# Minibinder variants against a bacterial DUF2262 protein

The target is a bacterial DUF2262 domain-containing protein. Its site spans a helix near the N-terminus, a set of strands and the adjoining loops, and the binder is a three-helix protein of 63 residues.

Target sequence: MGKVMKVFKTLINELFGTKREYKVEGLGIFTCKVCDWWRDKCYLWSGAVQLPFYSVETLVLIEGDASAPFSRQLLELQVLLQNWVPMTEQLDSMLSSKSQQKYKEKIYGSWQDEFYPYTIVPAVLYSDSWEIVFYRNSGVNYNFTVFWKDNRVQDLRLGGF

Starting binder sequence: QDPVQVYLEAGDDDEKTAEIAAILREATIEEVQARGNTDPAVAERWFVELIFYLRRVKRKLRQ

Backbone model:
Amino acid sequence: MGKVMKVFKTLINELFGTKREYKVEGLGIFTCKVCDWWRDKCYLWSGAVQLPFYSVETLVLIEGDASAPFSRQLLELQVLLQNWVPMTEQLDSMLSSKSQQKYKEKIYGSWQDEFYPYTIVPAVLYSDSWEIVFYRNSGVNYNFTVFWKDNRVQDLRLGGF
Amino acid sequence: QDPVQVYLEAGDDDEKTAEIAAILREATIEEVQARGNTDPAVAERWFVELIFYLRRVKRKLRQ
């Protein structure tokens, strides 16, 4: 077991060692983990946010340096959160169409009763675009991912199972 | 083989990636519990942080 999971345990040891905190007004405390496994330091700032309608907090990861999350990503995150309801209103027809096409299953306009926002993260390295992953209440393996940029839903992809 | 390595080697295969991610999630729960924390929210956070990092590495490998 230990030999088979050597890389996994190395990475978990790095993530377990929380290094720094940064208080974001209105969003709470973000904590920094430093991952150095790939020989490039990566500063992962994570937090949890409460969105309207949901009882479970949504995990947020953003990029940063050793001192703080990047201010541009924090600002864009706050804009996304302020526009959460308009963003979810864009999803109704997109979900119904794509889920029927791929899984021969409809996700109706009441999808917010069946799905919850699991994570909000930057879409690519140093980007101003965001991925929002939604998981289904009945199962972790049925998800969809919303791509958000410029105050608009840019794309929606159904997740793997 | 280490499931982290398998995750990185899965490339764009969504089905294989989901299978390996599920294994990594269970391994994370077990490791966090072994360290004395049974709060499922803690394990979820570690798992999300792990996957976020691995996706960054996977993208760098493709460049």

Every structure and binding effect described here is predicted by computation, not measured. Each design is made from the current lead, initially the starting binder, and compared with it. All replacements are in the binder.

## 1. Arg45Trp + Phe47Met

Arg45Trp + Phe47Met ranks far lower than the starting binder. Both positions lie on helix 3 and only graze the target, Arg45 around target Ser46 and Leu59, and Phe47 at target Tyr118. The new design cannot be placed reliably, and such light contacts do not explain so large a drop.

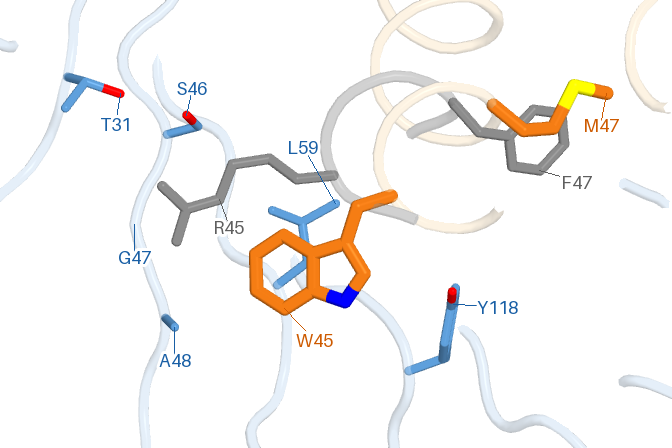
Arg45Trp + Phe47Met near target Thr31, Ser46, Leu59 and Tyr118, with old side chains gray, new ones orange and target residues blue. Each close-up shows one of several predicted models, with close polar atoms joined by dashes; only those that persist from model to model count as bonds in the text.

## 2. Asp2Glu + Glu15Asn + Phe52Asp

With Asp2Glu + Glu15Asn + Phe52Asp, predicted binding is much weaker, and no dependable pose emerges. In the lead, binder Asp2 hydrogen-bonds to the backbone of target Lys6, Val7 and Phe8, while binder Glu15 has no lasting contact. Phe52, on helix 3, rests against target Leu44, Leu61, Val121 and Pro122. A carboxylate probably suits that nonpolar patch poorly, though its effect is not isolated.

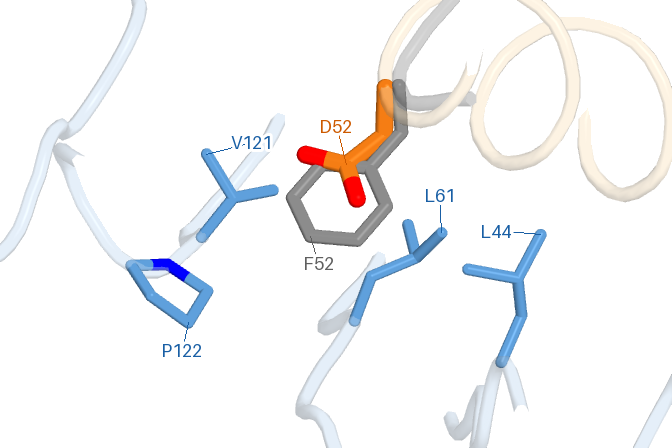
Phe52Asp laid onto the lead's pose, with target Leu44, Leu61, Val121 and Pro122.

## 3. Phe52Lys

Phe52Lys alone makes the design less likely to bind, by the model. The binder adopts a different pose, in which the lysine forms a salt bridge with target Glu63 in place of the ring's hydrophobic contacts. The ion pair apparently does not compensate for their loss.

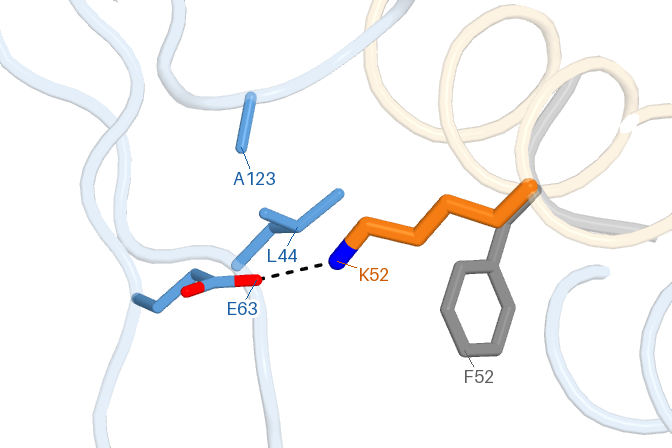
Phe52Lys with the old binder laid onto the new pose, beside target Leu44, Glu63 and Ala123.

## 4. Asp2Ser + Leu24Glu + Phe52Ile

Asp2Ser + Leu24Glu + Phe52Ile ranks far lower and yields no trustworthy pose, so the starting binder remains the lead. Isoleucine keeps position 52 nonpolar, but serine may not reproduce the hydrogen bonds of Asp2, and glutamate puts a charge on helix 2 where Leu24 meets target Phe8. Any of these replacements could contribute.

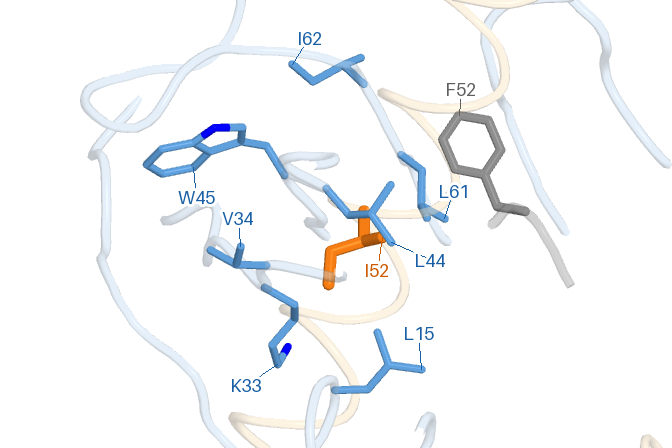
Phe52Ile laid onto the lead's pose, with target Leu15, Lys33, Leu44 and Leu61.

## 5. Trp46Lys + Val48Ala + Phe52Val

For Trp46Lys + Val48Ala + Phe52Val, predicted binding is stronger, and this design becomes the current lead. All three positions are on helix 3. Where Trp46 leans on target Phe16, Lys46 also reaches target Ile12 and Leu15 and hydrogen-bonds to the Leu15 backbone, although it sits near the like charge of target Lys33.

Ala48 keeps target Leu59 and Tyr118 but loses Leu61 and Thr119, both of which binder Val52 contacts along with target Val121. Helix 2 also gains contacts with target Ile12, Phe16 and Phe161. The improvement cannot be assigned to any one replacement.

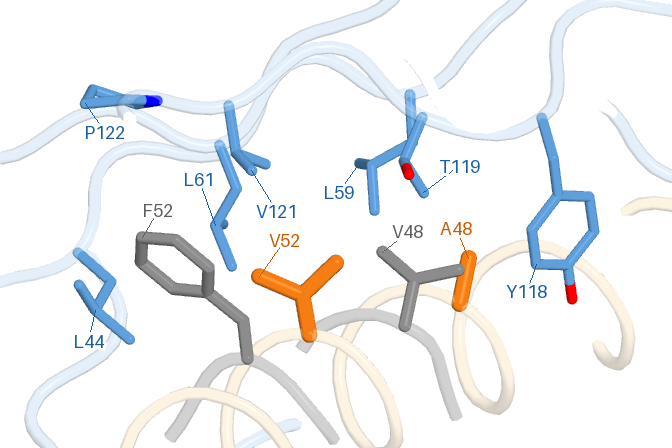
Phe52Val and Val48Ala among target Leu44, Leu59, Leu61, Tyr118, Thr119 and Val121.

## 6. Asp14Glu + Lys46Leu

Asp14Glu + Lys46Leu ranks about level with the current lead and is not kept. On helix 2, either acid at position 14 pairs with target Lys102. Leu46 still lies against target Ile12, Leu15 and Phe16, shedding both the backbone hydrogen bond and the possible repulsion from target Lys33. These changes may offset each other.

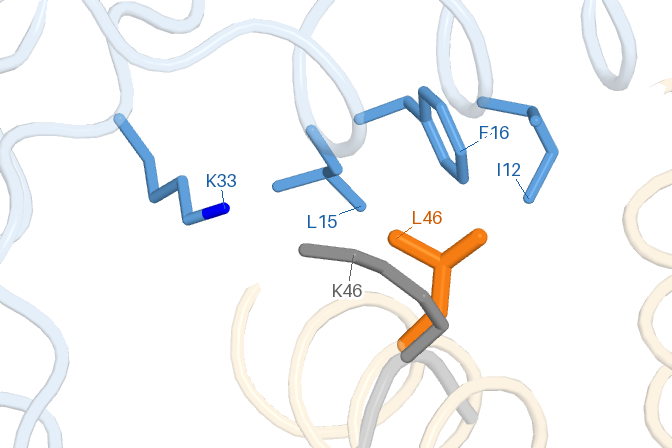
Lys46Leu beside target Ile12, Leu15, Phe16 and Lys33.

## 7. Ala21Glu + Arg35Ile

The Ala21Glu + Arg35Ile design is less likely to bind, by the model. In the lead, Ala21 touches target Phe161, while Arg35 hydrogen-bonds to target Asn13 and lies along Phe16. Neither new residue holds a consistent contact, which suggests that helix 2 loses support in both places.

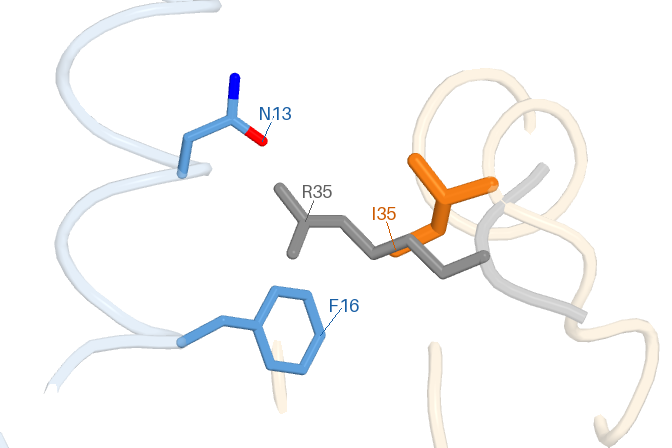
Arg35Ile beside target Asn13 and Phe16.

## 8. Val32Lys + Ile51Val + Arg55Phe

Val32Lys + Ile51Val + Arg55Phe gives much weaker predicted binding, with no reliable placement. In the lead, Val32 on helix 2 meets target Phe16. On helix 3, Ile51 brushes target Tyr135, and Arg55 forms a salt bridge with target Glu131 while resting on Phe161. Adding a charge beside Phe16 and removing the salt bridge are both plausible costs.

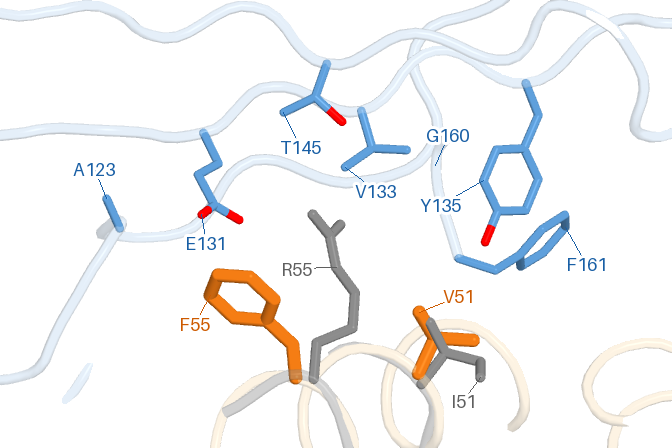
Arg55Phe and Ile51Val laid onto the lead's pose, with target Glu131, Tyr135 and Phe161.

## 9. Val6Ala + Asp14Glu

Val6Ala + Asp14Glu leaves predicted binding essentially unchanged, and the lead stands. Position 6, on helix 1, has no persistent target contact with either side chain. Glu14 retains the salt bridge to target Lys102 and adds contact with target Gly159 and Gly160, without evident benefit.

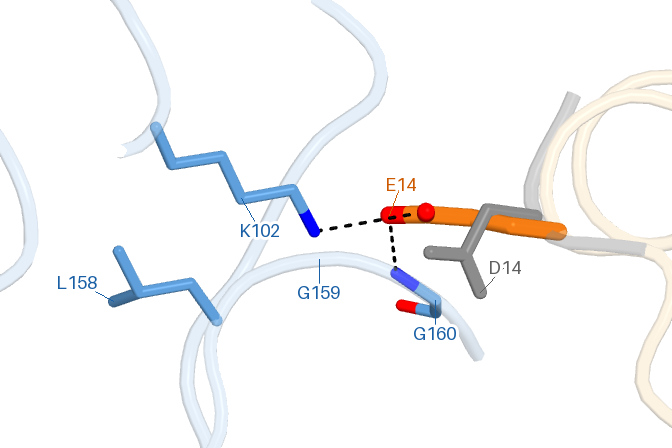
Asp14Glu near target Lys102, Leu158, Gly159 and Gly160.

## 10. Gln5Leu + Thr38Asn

Gln5Leu + Thr38Asn ranks higher, and both replacements are carried forward. On helix 1, Gln5 only skims target Val7, whereas Leu5 settles against target Trp37. Binder position 38 is in a loop and has no stable target contact before or after. Nonpolar contact between leucine and the indole ring is the likelier explanation, though neither replacement is tested alone.

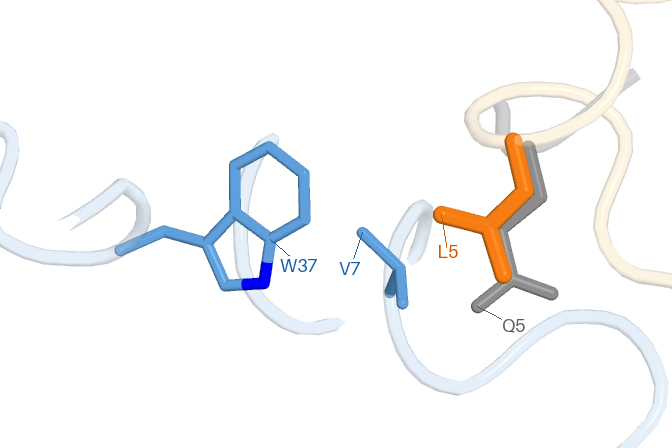
Gln5Leu with target Val7 and Trp37.

## 11. Ala18Asn + Thr28Tyr

With Ala18Asn + Thr28Tyr, the binder is far less likely to bind, by the model. Both positions are on helix 2. Asn18, like the alanine, makes only glancing contact around target Asn141 and Phe161. Tyr28 engages target Phe8, Ile12 and Phe16 more fully than threonine does.

Elsewhere, hydrogen bonds from binder Tyr7 to target Phe161 and from the binder Glu44 backbone to target Tyr118 disappear. The larger side chains may shift the binder, but the local contacts do not account for the size of the loss.

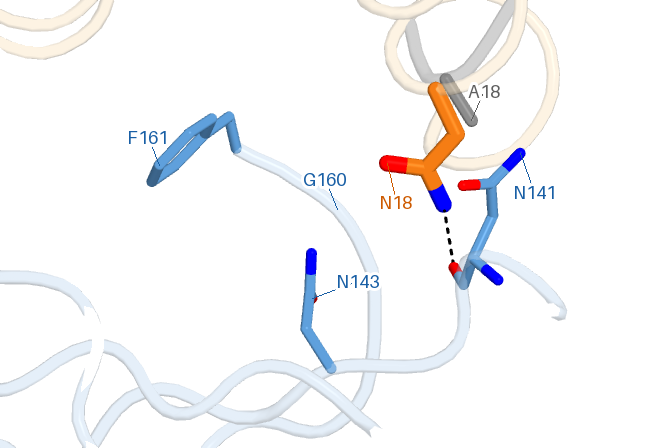
Ala18Asn near target Asn141, Asn143, Gly160 and Phe161.

## 12. Asp2Tyr

Asp2Tyr on its own ranks far lower. From the binder's N-terminal loop, Asp2 hydrogen-bonds to the backbone of target Val4, Lys6, Val7 and Phe8. Tyrosine loses these bonds and merely rests against target Val4, and the nearby binder Pro3 and Leu5 lose contacts too. The aspartate probably caps the start of the target helix, where a short, negatively charged side chain suits the exposed backbone NH groups.

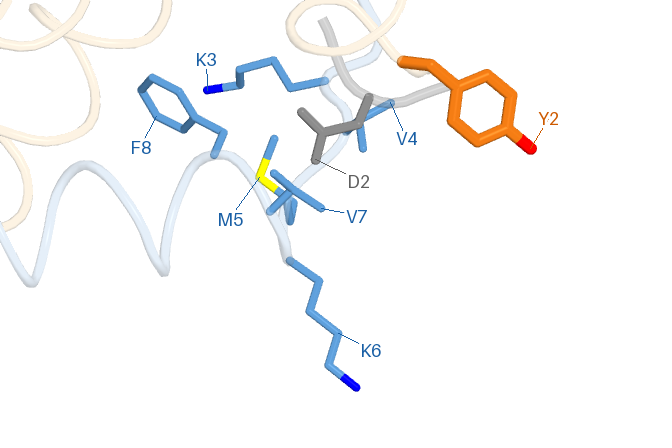
Asp2Tyr beside the target segment from Lys3 to Phe8.

## 13. Glu44Asp + Arg55Phe + Leu61His

Glu44Asp + Arg55Phe + Leu61His, all on helix 3, weakens predicted binding. The shorter Asp44 keeps the backbone hydrogen bond to target Tyr118 but loses the side-chain one. Phe55 still contacts target Phe161 but cannot pair with Glu131, while His61 stays on target Trp38 and adds a hydrogen bond. The lost polar interactions may be responsible, and the Arg55 salt bridge is also removed in design 8.

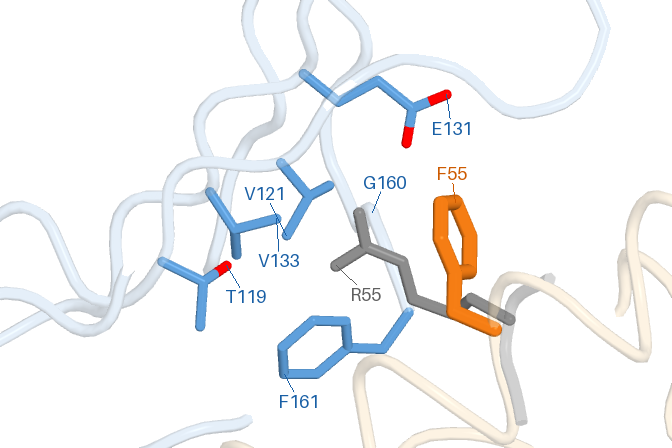
Arg55Phe with target Val121, Glu131, Val133 and Phe161.

## 14. Leu24Ile + Ala27Lys + Arg35Gln

The helix 2 replacements Leu24Ile + Ala27Lys + Arg35Gln rank lower than the current lead. Ile24 has only faint contact with target Phe8, which leucine meets more closely. Lys27 keeps target Phe8 and adds Met5, and Gln35 preserves the arginine's contacts with target Asn13 and Phe16. A looser fit at Phe8 may contribute, as may the separation of binder Leu5 from target Trp37.

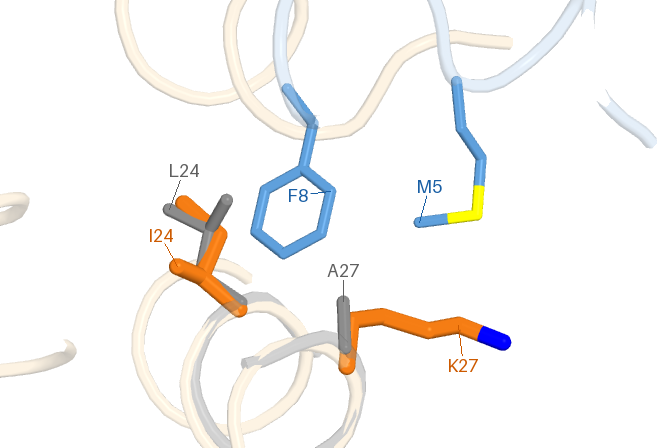
Ala27Lys and Leu24Ile beside target Met5 and Phe8.

## 15. Ala48Val

Ala48Val makes the design more likely to bind, by the model, and it becomes the current lead. The restored valine keeps target Leu59 and Tyr118 and extends to Thr119 and Phe161, probably filling space that alanine leaves open. Nearby, binder Glu44 gains a hydrogen bond to target Tyr135, although binder Tyr7 and Asp14 lose contacts at the target's C-terminus. This suggests that design 5 ranks higher in spite of its Val48Ala replacement.

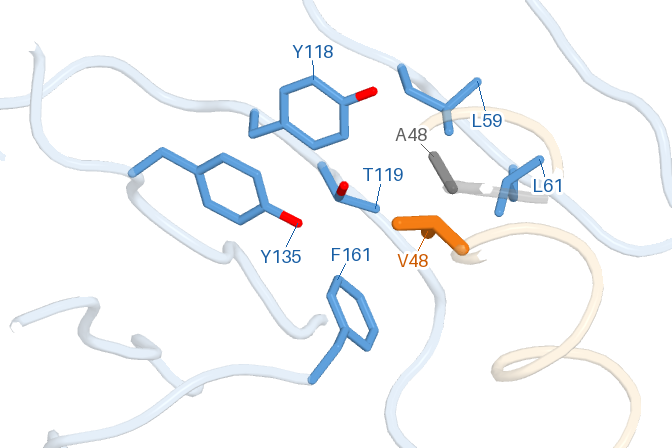
Ala48Val among target Leu59, Leu61, Tyr118, Thr119, Tyr135 and Phe161.

## 16. Val4Trp

With Val4Trp, predicted binding is much weaker. Binder Val4, on helix 1, fits against target Val7, Phe8 and Leu11. Tryptophan reaches target Trp37 but loses Phe8, and binder Asp2 gives up its hydrogen bonds to target Val4 and Lys6. The bulky ring appears to pry the binder's N-terminus away from the target helix.

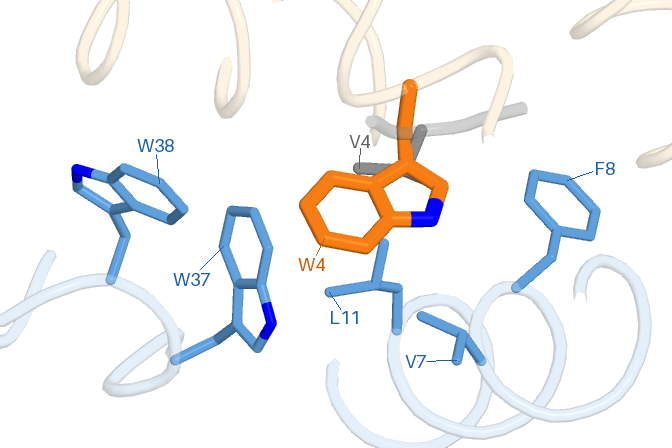
Val4Trp with target Val7, Phe8, Leu11, Trp37 and Trp38.

## The resulting binder

Design 15 is the best overall, ranking far higher than the start, and its interface is predicted with confidence. It differs from the starting binder by Gln5Leu + Thr38Asn + Trp46Lys + Phe52Val.

Final binder sequence: QDPVLVYLEAGDDDEKTAEIAAILREATIEEVQARGNNDPAVAERKFVELIVYLRRVKRKLRQ

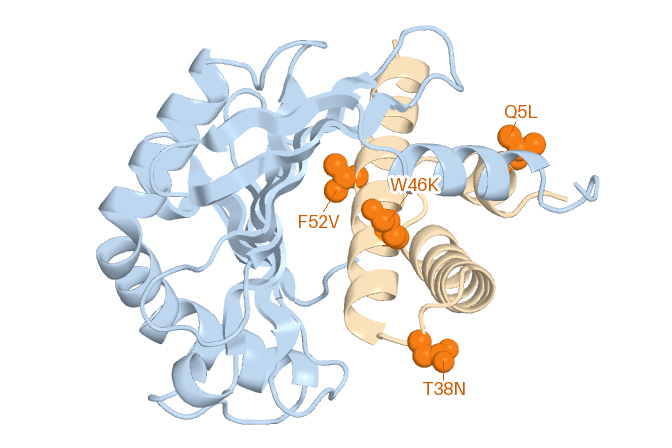
The whole final complex, with the target pale blue, the binder pale orange and side chains that differ from the start as orange spheres.

## What this target wants from a binder

At the target's N-terminal helix, the predictions favor aspartate at binder position 2 to bond with the backbone, and a compact valine at position 4. Binder Leu24 and Leu50 supply nonpolar contact around target Phe8, and leucine at position 5 probably helps by reaching target Trp37. Position 46 accepts either lysine or leucine along this helix.

Over the target's strands, helix 3 carries the interface, and the predictions favor modest hydrophobic side chains. Valine outranks alanine at position 48, and the best design also has valine at 52, though that replacement is never isolated. Around these residues, binder Arg55 and Arg56 pair with target Glu131 and Glu63, while binder Arg35 and Glu44 hydrogen-bond to target Asn13 and Tyr135. The case for keeping these polar residues rests on modelled contacts and, except for Arg56, on combined replacements.

The predictions most clearly disfavor tyrosine at position 2, tryptophan at 4 and a charge at 52. They also argue against adding bulk simply to gain a contact, since a larger side chain can cost hydrogen bonds elsewhere in the interface.